The target is a Roadblock/LC7 domain-containing protein from Methylococcaceae.

Target sequence: MAMEQINFYLKKFCSDTPDVIGSAVIDIEGVITASVLTHKVDEDLIGGMSSTMLGVGERISSELMDSELDQVYVRSPNGYVMLNAIGHQALLLVLATKQAKLGLLFLEIQRTAEQLQDVYDSLSSLNNDLPSARP

Starting minibinder sequence: SRLERILDLYEFVKENLKKAEKQIKSWEKKIEEAKEEGKENPAKKDYYEELVELLKFFVKRAKKHLKKVKEKIERIKELIEEEIEKEKKQ

Here is the predicted structure of the unmutated complex.
């Protein structure tokens, strides 16, 4: 059910958002939880690299701006790679063409990340019932 | 129901465990492929050596997490059994 919700939100985002090439939900360890990616994308590398890049971005934001990270993006001649945190459990990766209207793209990414965070938050309430102590 | 939510969590964590195990195996295969590419293409030896080290980092990080996920699954199984017992007594 949670996995089905994640797949639904990801698929809907890709279908509804112009100029999106693909997207994925990736956990903080670099393992892909769900993806809408073409066969041209090396999923092995993109998962591990995306989580690492988000972690470096978080450190940069903390050290230089004393802030939590909002997002990281890579701008290239052929388009954009965007990384948004999903709470503290995962990240949303988005690939878009250079024709993308960035204002619209950022709004749709933010909305989708919030929807996905709600799924993870519903699971987190059950995690608090697990017998494990927090420091 | 609470049992339905716990079962949903169980299935989610199990699917993520499977994906993690599959990903680790795929990274391990890619490490071996990168080592061979470095031998076959001396002009790019440094590139492939760096790729191998990056993939090794991914594997190491994921294996540490995988151990924690396996422990979490056992705790969730206990929670399922407890919830079933509560519903039987109602």
């Amino acid at each position: 059910m949670a996995m089905e919700q994640i797949n639904f939100y990801l698929k809907k985002f890709c279908s509804d958002t112009p100029d999106v090439i693909g997207s994925a939900v990736i956990d903080i360890e670099g393992v892909i939880t769900a993806s809408v990616l073409t066969h041209k994308v090396d999923e092995d590398l993109i998962g591990g690299m995306s989580s690492t890049m988000l972690g470096v971005g978080e450190r940069i934001s903390s050290e230089l701006m004393d802030s939590e990270l909002d997002q990281v993006y890579v701008r290239s001649p052929n388009g954009y790679v965007m990384l948004n945190a999903i709470g503290h459990q995962a990240l949303l990766l988005v690939l878009a063409t250079k024709q993308a209207k960035l204002g619209l793209l950022f709004l749709e990414i933010q909305r989708t990340a919030e929807q996905l965070q709600d799924v993870y938050d519903s699971l987190s309430s059950l995690n608090n019932d697990l017998p494990s102590a927090r420091p | 129901s609470r049992l339905e939510r716990i079962l949903d969590l169980y299935e989610f964590v199990k699917e993520n465990l499977k994906k993690a195990e599959k990903q680790i195996k795929s990274w391990e295969k890619k490490i071996e492929e990168a080592k061979e590419e470095g031998k076959e293409n001396p002009a790019k030896k440094d590139y492939y050596e760096e790729l191998v080290e990056l993939l090794k980092f991914f594997v190491k990080r994921a294996k540490k997490h995988l151990k924690k996920v396996k422990e979490k699954i056992e705790r969730i199984k206990e929670l399922i059994e407890e919830e079933i017992e509560k519903e039987k007594k109602q």

Every structure and every effect on binding described here comes from computation, not experiment.

The first mutant changes the binder's alanine 20 to asparagine, glutamine 23 to arginine and phenylalanine 58 to methionine. Ala20 and Gln23, in helix 1, touch target Val31, and Gln23 hydrogen-bonds to target Asp44. Phe58, in helix 2, rests against target Gly48 and Met49. Is predicted binding better, worse or tied? Far worse, so the starting sequence remains the working design. No reliable complex emerges, and the changes cannot be judged separately.

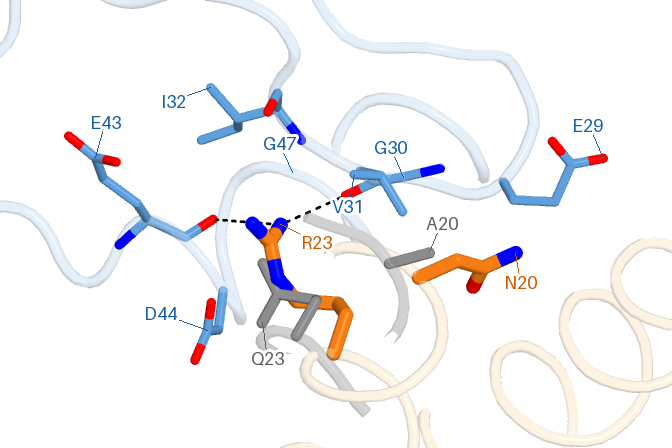
Glutamine 23 to arginine and alanine 20 to asparagine near target Val31 and Asp44, with old side chains gray, new ones orange and target residues blue. Each close-up shows one of several predicted models, with close polar atoms joined by dashes; the discussion ignores those that don't recur across predictions.

Change arginine 61 to asparagine. This helix 2 arginine forms a salt bridge with target Glu29 and hydrogen-bonds to Ser51, Thr52 and the Gly48 backbone. Is the mutant predicted to hold the target as well as before? No, it holds less well. Asn61 only grazes Glu29, probably because it lacks the reach and charge to sustain that network.

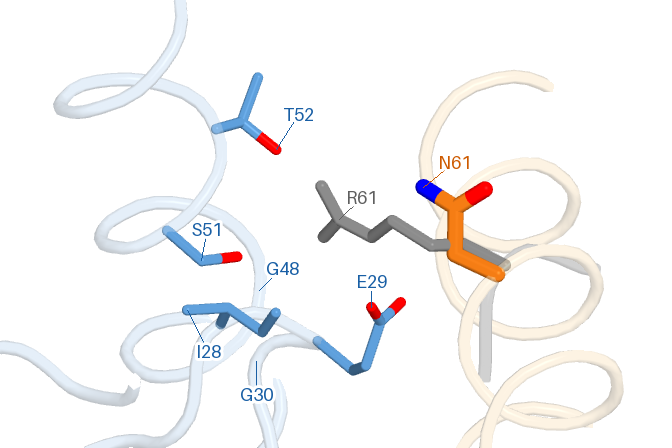
Arginine 61 to asparagine, with target Glu29, Gly48, Ser51 and Thr52.

Now change arginine 61 to lysine and histidine 65 to leucine. Both original residues lie against target Glu29. Does this sacrifice predicted binding strength? Yes, heavily, and the binder finds no dependable placement. Lysine keeps the charge but lacks arginine's spread of hydrogen-bond donors, though the leucine could also be responsible.

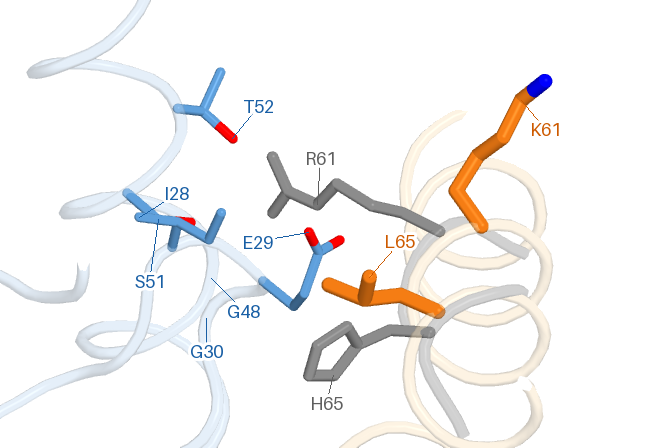
Arginine 61 to lysine and histidine 65 to leucine, overlaid on the working design's pose near target Glu29 and Ser51.

Another mutant combines arginine 5 to phenylalanine, arginine 61 to glutamine and histidine 65 to tyrosine. Arg5, in helix 1, hydrogen-bonds to target Ser125 and leans on Leu126, while the other two meet Glu29. Is its predicted affinity better than the working design's? No, far poorer. The modelled complex is uncertain, but removing polar groups from two separate patches may cost too much.

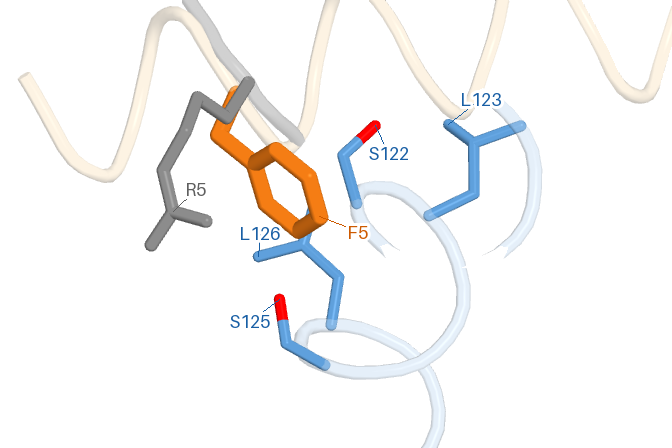
Arginine 5 to phenylalanine, overlaid on the working design's pose near target Ser125 and Leu126.

Take arginine 61 to tyrosine alone, replacing the partner of target Glu29, Gly48, Ser51 and Thr52. How well is the mutant expected to bind? Much less well than before. No trustworthy arrangement is found; a rigid, neutral ring presumably suits this acidic, polar site poorly.

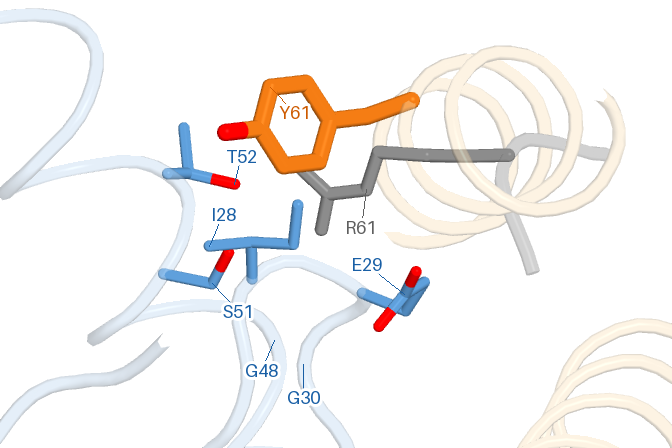
Arginine 61 to tyrosine, with target Glu29, Ser51 and Thr52.

Change alanine 20 to leucine, serine 26 to histidine and phenylalanine 57 to asparagine. Ala20 touches target Val31, Ser26 hydrogen-bonds to Asp44, and Phe57 brushes Thr52. Does the prediction come out better, worse or tied? Far worse, with no convincing complex. Leucine may crowd Val31, but nothing isolates that effect.

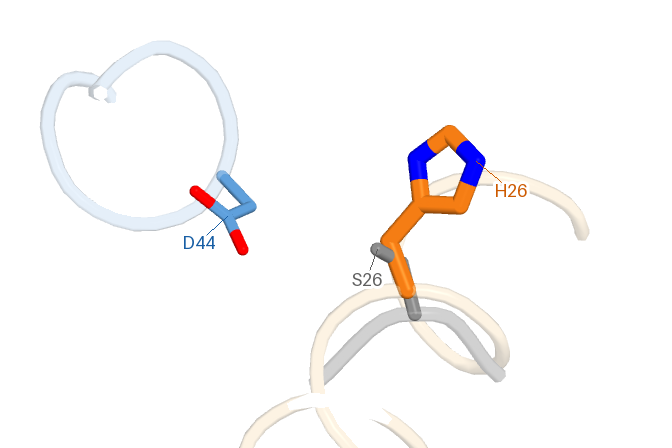
Serine 26 to histidine, beside target Asp44.

Consider arginine 5 to histidine, phenylalanine 12 to isoleucine and arginine 75 to tyrosine. Arg5 meets target Ser125 and Leu126, and Arg75 touches Pro131. Phe12, in helix 1, nestles among target Ala2, Met3, Ile6, Tyr120 and Leu123. Does the modelled hold remain as good? No, it is far weaker, and the binder's position is unresolved. Losing the ring that fills this hydrophobic pocket is a plausible, unproven cause.

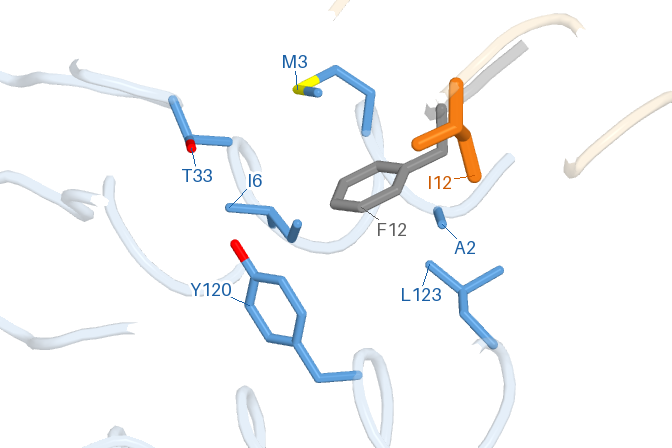
Phenylalanine 12 to isoleucine, among target Met3, Ile6, Tyr120 and Leu123.

Pair arginine 5 to lysine with aspartate 8 to phenylalanine. Arg5 bonds to target Ser125 and touches Leu126; Asp8 touches Met1 and bonds to the Ala2 backbone. Is predicted strength sacrificed? Yes, it falls. The new residues still contact Leu126 and Met1, but both hydrogen bonds vanish, which likely contributes.

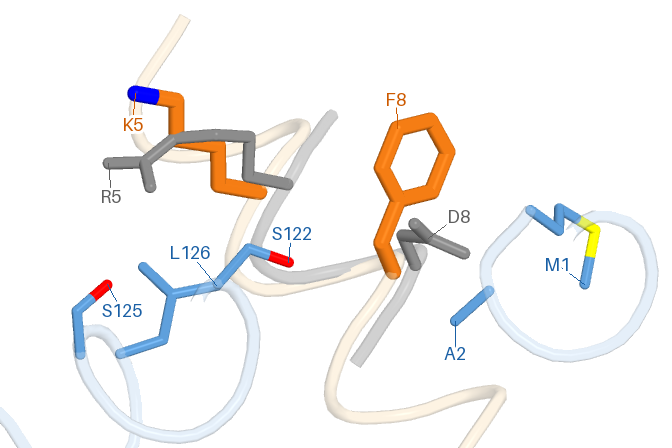
Aspartate 8 to phenylalanine and arginine 5 to lysine, near target Met1, Ala2, Ser125 and Leu126.

Change glutamate 15 to serine and arginine 61 to glutamine. Glu15 lies against target Met3, and Arg61 ties Glu29 to Ser51 and Thr52. Does this give better predicted affinity? No, much poorer, without a credible bound structure. The results for single changes at position 61 make the missing arginine the likelier cause.

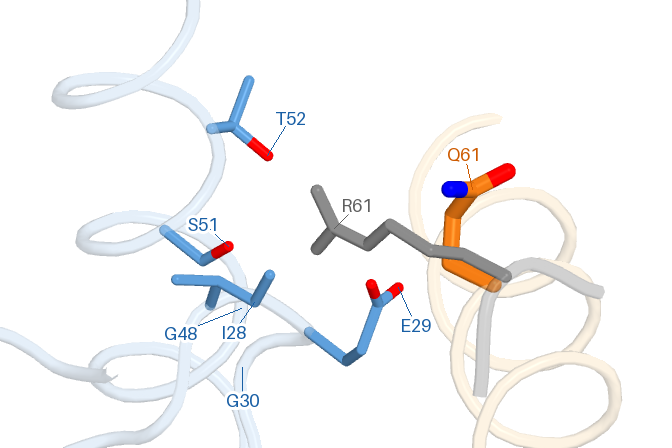
Arginine 61 to glutamine, with target Glu29, Ser51 and Thr52.

Change asparagine 16 to arginine. In helix 1, Asn16 makes only glancing contact with target Met3 and Thr33. How well should the binder now bind? Probably better than before, and this becomes the working design. Arg16 forms a salt bridge with target Asp27, suggesting that its length and charge reach an acidic partner asparagine cannot.

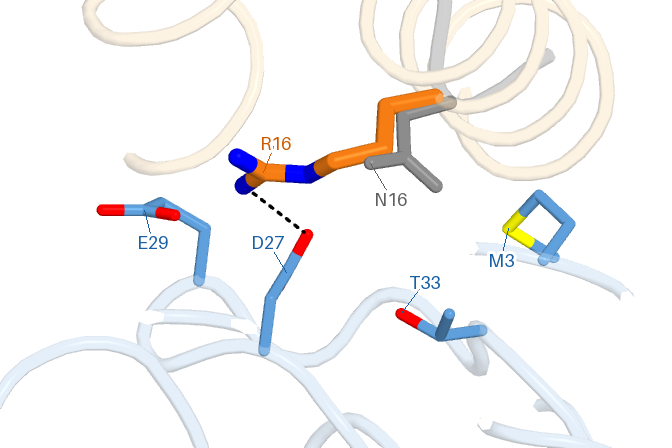
Asparagine 16 to arginine, with target Met3, Asp27, Glu29 and Thr33.

With Arg16 in place, change arginine 5 to methionine, again at the contact with target Ser125 and Leu126. Is the computed result better, worse or tied? Worse. Met5 still touches Leu126 but loses the serine hydrogen bond, so hydrophobic contact alone seems insufficient here.

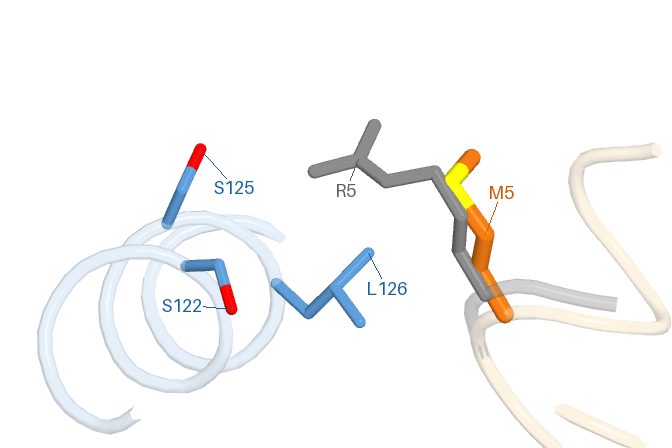
Arginine 5 to methionine, beside target Ser125 and Leu126.

Try aspartate 8 to valine with lysine 30 to tyrosine. Asp8 touches target Met1, while Lys30, in helix 1, forms a salt bridge with Asp42 and rests against Asp44. Is the mutant predicted to hold on as well? No, less well. Val8 leaves Met1 and only skims target Leu123. Tyr30 hydrogen-bonds to Asp42 and adds contact with Leu45, which may not repay the lost charge pair, though either change could be responsible.

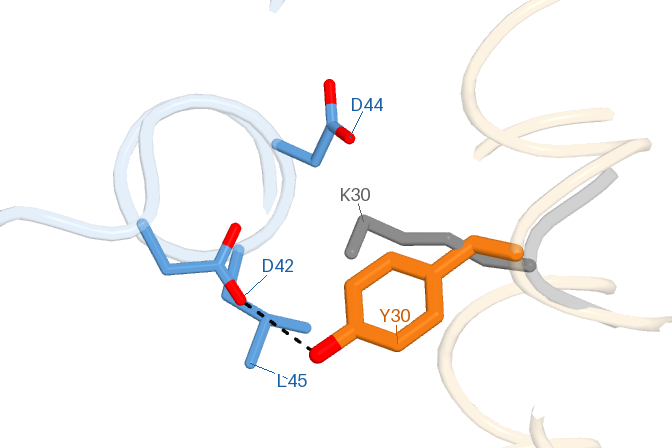
Lysine 30 to tyrosine, with target Asp42, Asp44 and Leu45.

Change phenylalanine 58 to tryptophan and histidine 65 to glutamine. Phe58 covers target Gly48 and Met49, and His65 now hydrogen-bonds to Glu29. Does this sacrifice predicted strength? No, strength improves, and both changes join the working design. Trp58 extends to target Leu45 and hydrogen-bonds to Thr52, while Gln65 touches Glu29 without the bond. Arg61 gives up its bonds to Gly48 and Thr52. The larger ring with its NH donor may explain the gain, but it is not tested alone.

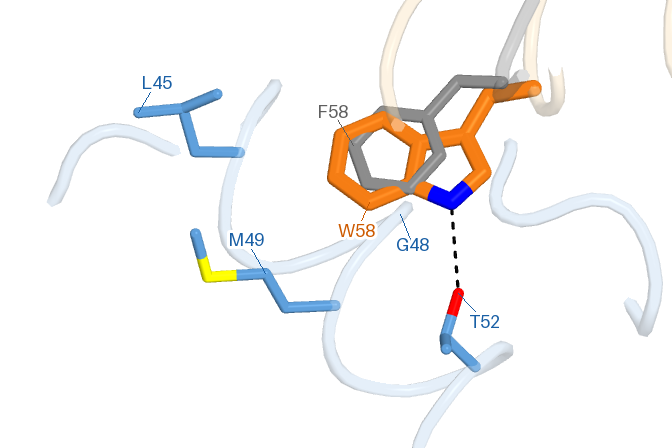
Phenylalanine 58 to tryptophan, with target Leu45, Gly48, Met49 and Thr52.

Change arginine 61 to alanine. Arg61 currently lies along target Glu29, bonding to its backbone and to Ser51. Is predicted affinity better than the working design's? No, poorer. Ala61 hardly reaches Glu29, suggesting that arginine's hydrogen bonds still matter with Trp58 nearby.

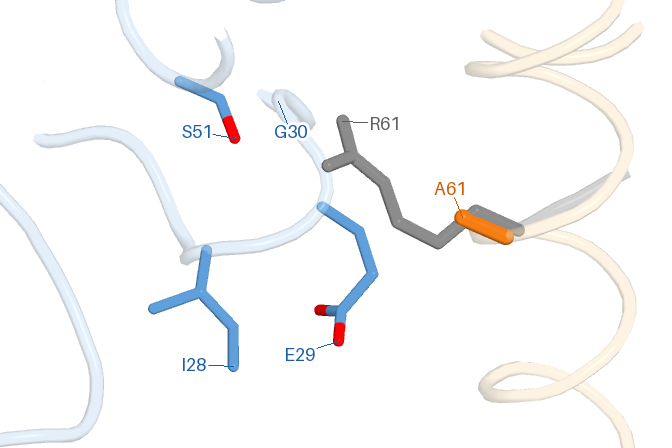
Arginine 61 to alanine, with target Glu29 and Ser51.

Combine arginine 5 to histidine, serine 26 to isoleucine and glutamate 78 to isoleucine. Arg5 bonds to target Ser125 and the Ser122 backbone, Ser26 bonds to Asp44, and Glu78, in helix 2, grazes Pro131. How well is this mutant expected to bind? Probably better than before, so all three changes enter the working design. His5 bonds to Ser122's backbone and side chain while touching Leu126. Ile26 rests against Asp44, and Ile78 against Pro131, whose ring suits a nonpolar neighbor. No one change can claim the gain, but histidine 5 is evidently tolerated, pointing to its companions in the earlier mutant that contained it.

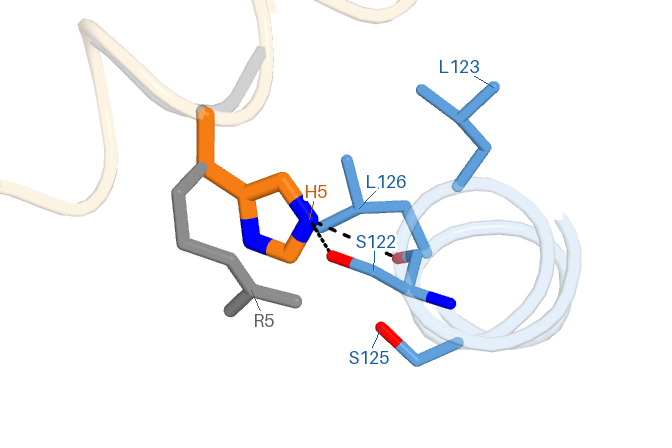
Arginine 5 to histidine, with target Ser122, Ser125 and Leu126.

Change arginine 61 to valine and alanine 62 to lysine. Arg61 bonds to target Glu29 and Ser51, and Ala62 just brushes Glu29. Is the prediction better, worse or tied? Far worse, with no settled complex. A positive charge one position along apparently cannot replace the arginine, and may itself crowd the site.

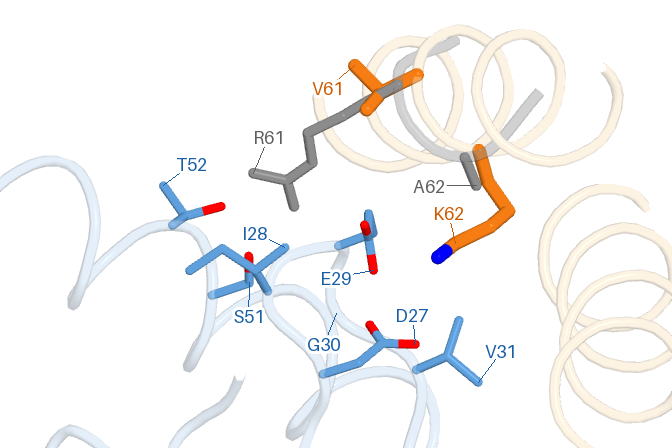
Arginine 61 to valine and alanine 62 to lysine, near target Asp27, Glu29 and Ser51.

Change isoleucine 78 to valine, where the binder meets target Pro131. Is the predicted hold as good as before? Yes, about as good, and the working design keeps isoleucine. Val78 still touches Pro131, so the extra carbon seems to matter little.

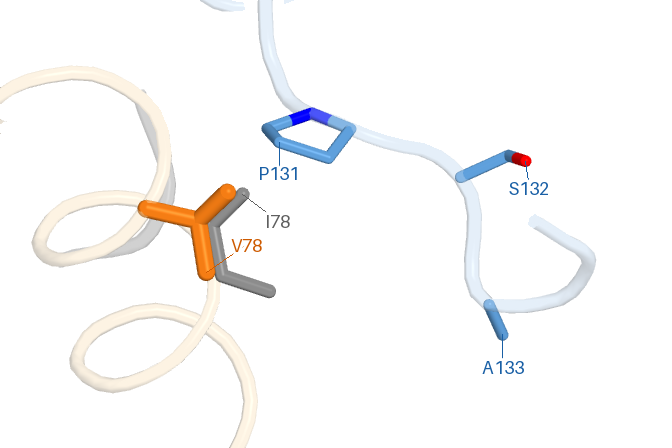
Isoleucine 78 to valine, beside target Pro131.

Change glutamine 23 to histidine, tryptophan 58 to leucine and glutamate 74 to phenylalanine. Gln23 touches target Val31 and bonds to Asp44, Trp58 spans Leu45, Gly48, Met49 and Thr52, and Glu74 has no steady partner. Is predicted strength sacrificed? Yes, greatly. His23 preserves the glutamine's contacts and Phe74 merely skims target Arg134, but Leu58 retains only Gly48, making the lost tryptophan the leading suspect.

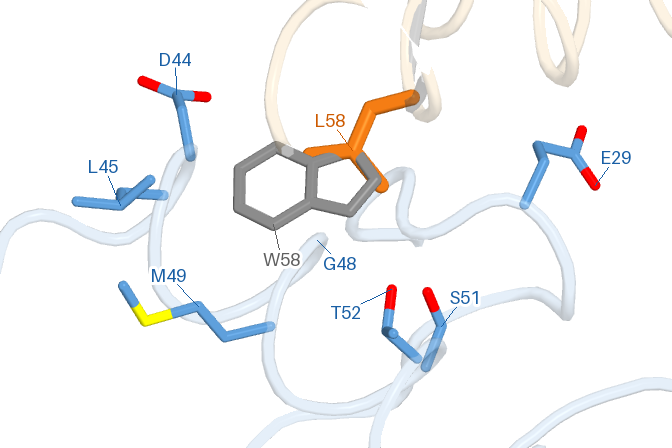
Tryptophan 58 to leucine, with target Leu45, Gly48, Met49 and Thr52.

The best design overall carries His5, Arg16, Ile26, Trp58, Gln65 and Ile78. It has a confidently modelled interface and is predicted to bind far better than the starting binder.

Final sequence: SRLEHILDLYEFVKERLKKAEKQIKIWEKKIEEAKEEGKENPAKKDYYEELVELLKFWVKRAKKQLKKVKEKIERIKILIEEEIEKEKKQ

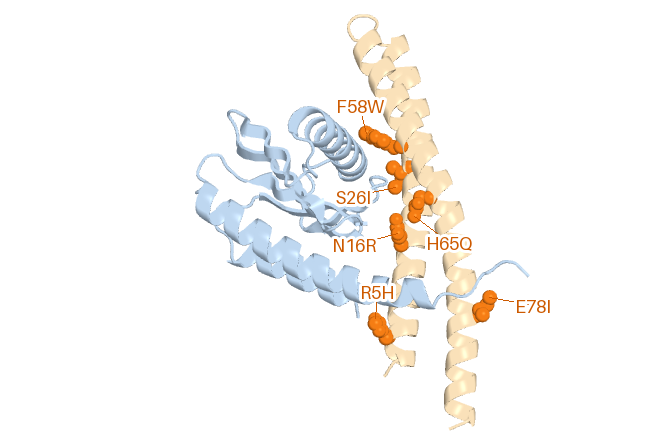
The whole final complex, with the target pale blue, the binder pale orange and changed side chains as orange spheres.

The predictions favor a binder that offers arginines to the target's acidic Asp27 and Glu29: Arg16 supplies salt bridges, and Arg61 bonds to the Glu29 backbone and Ser51. They also favor large aromatic residues, with Phe12 in the pocket around target Met3, Ile6, Tyr120 and Leu123, and Trp58 across Leu45, Gly48 and Met49, although the evidence for both comes from combined changes.

Toward the edges, the favored binder has a residue at position 5 that hydrogen-bonds to target Ser122 or Ser125 while touching Leu126, Asp8 beside Met1, Lys30 paired with Asp42, and isoleucine or valine at 78 against Pro131. Above all, the predictions argue against replacing Arg61. More tentatively, they discourage shrinking the rings at 12 and 58, enlarging Ala20, or trading polar contacts at 5, 8 and 30 for hydrophobic bulk.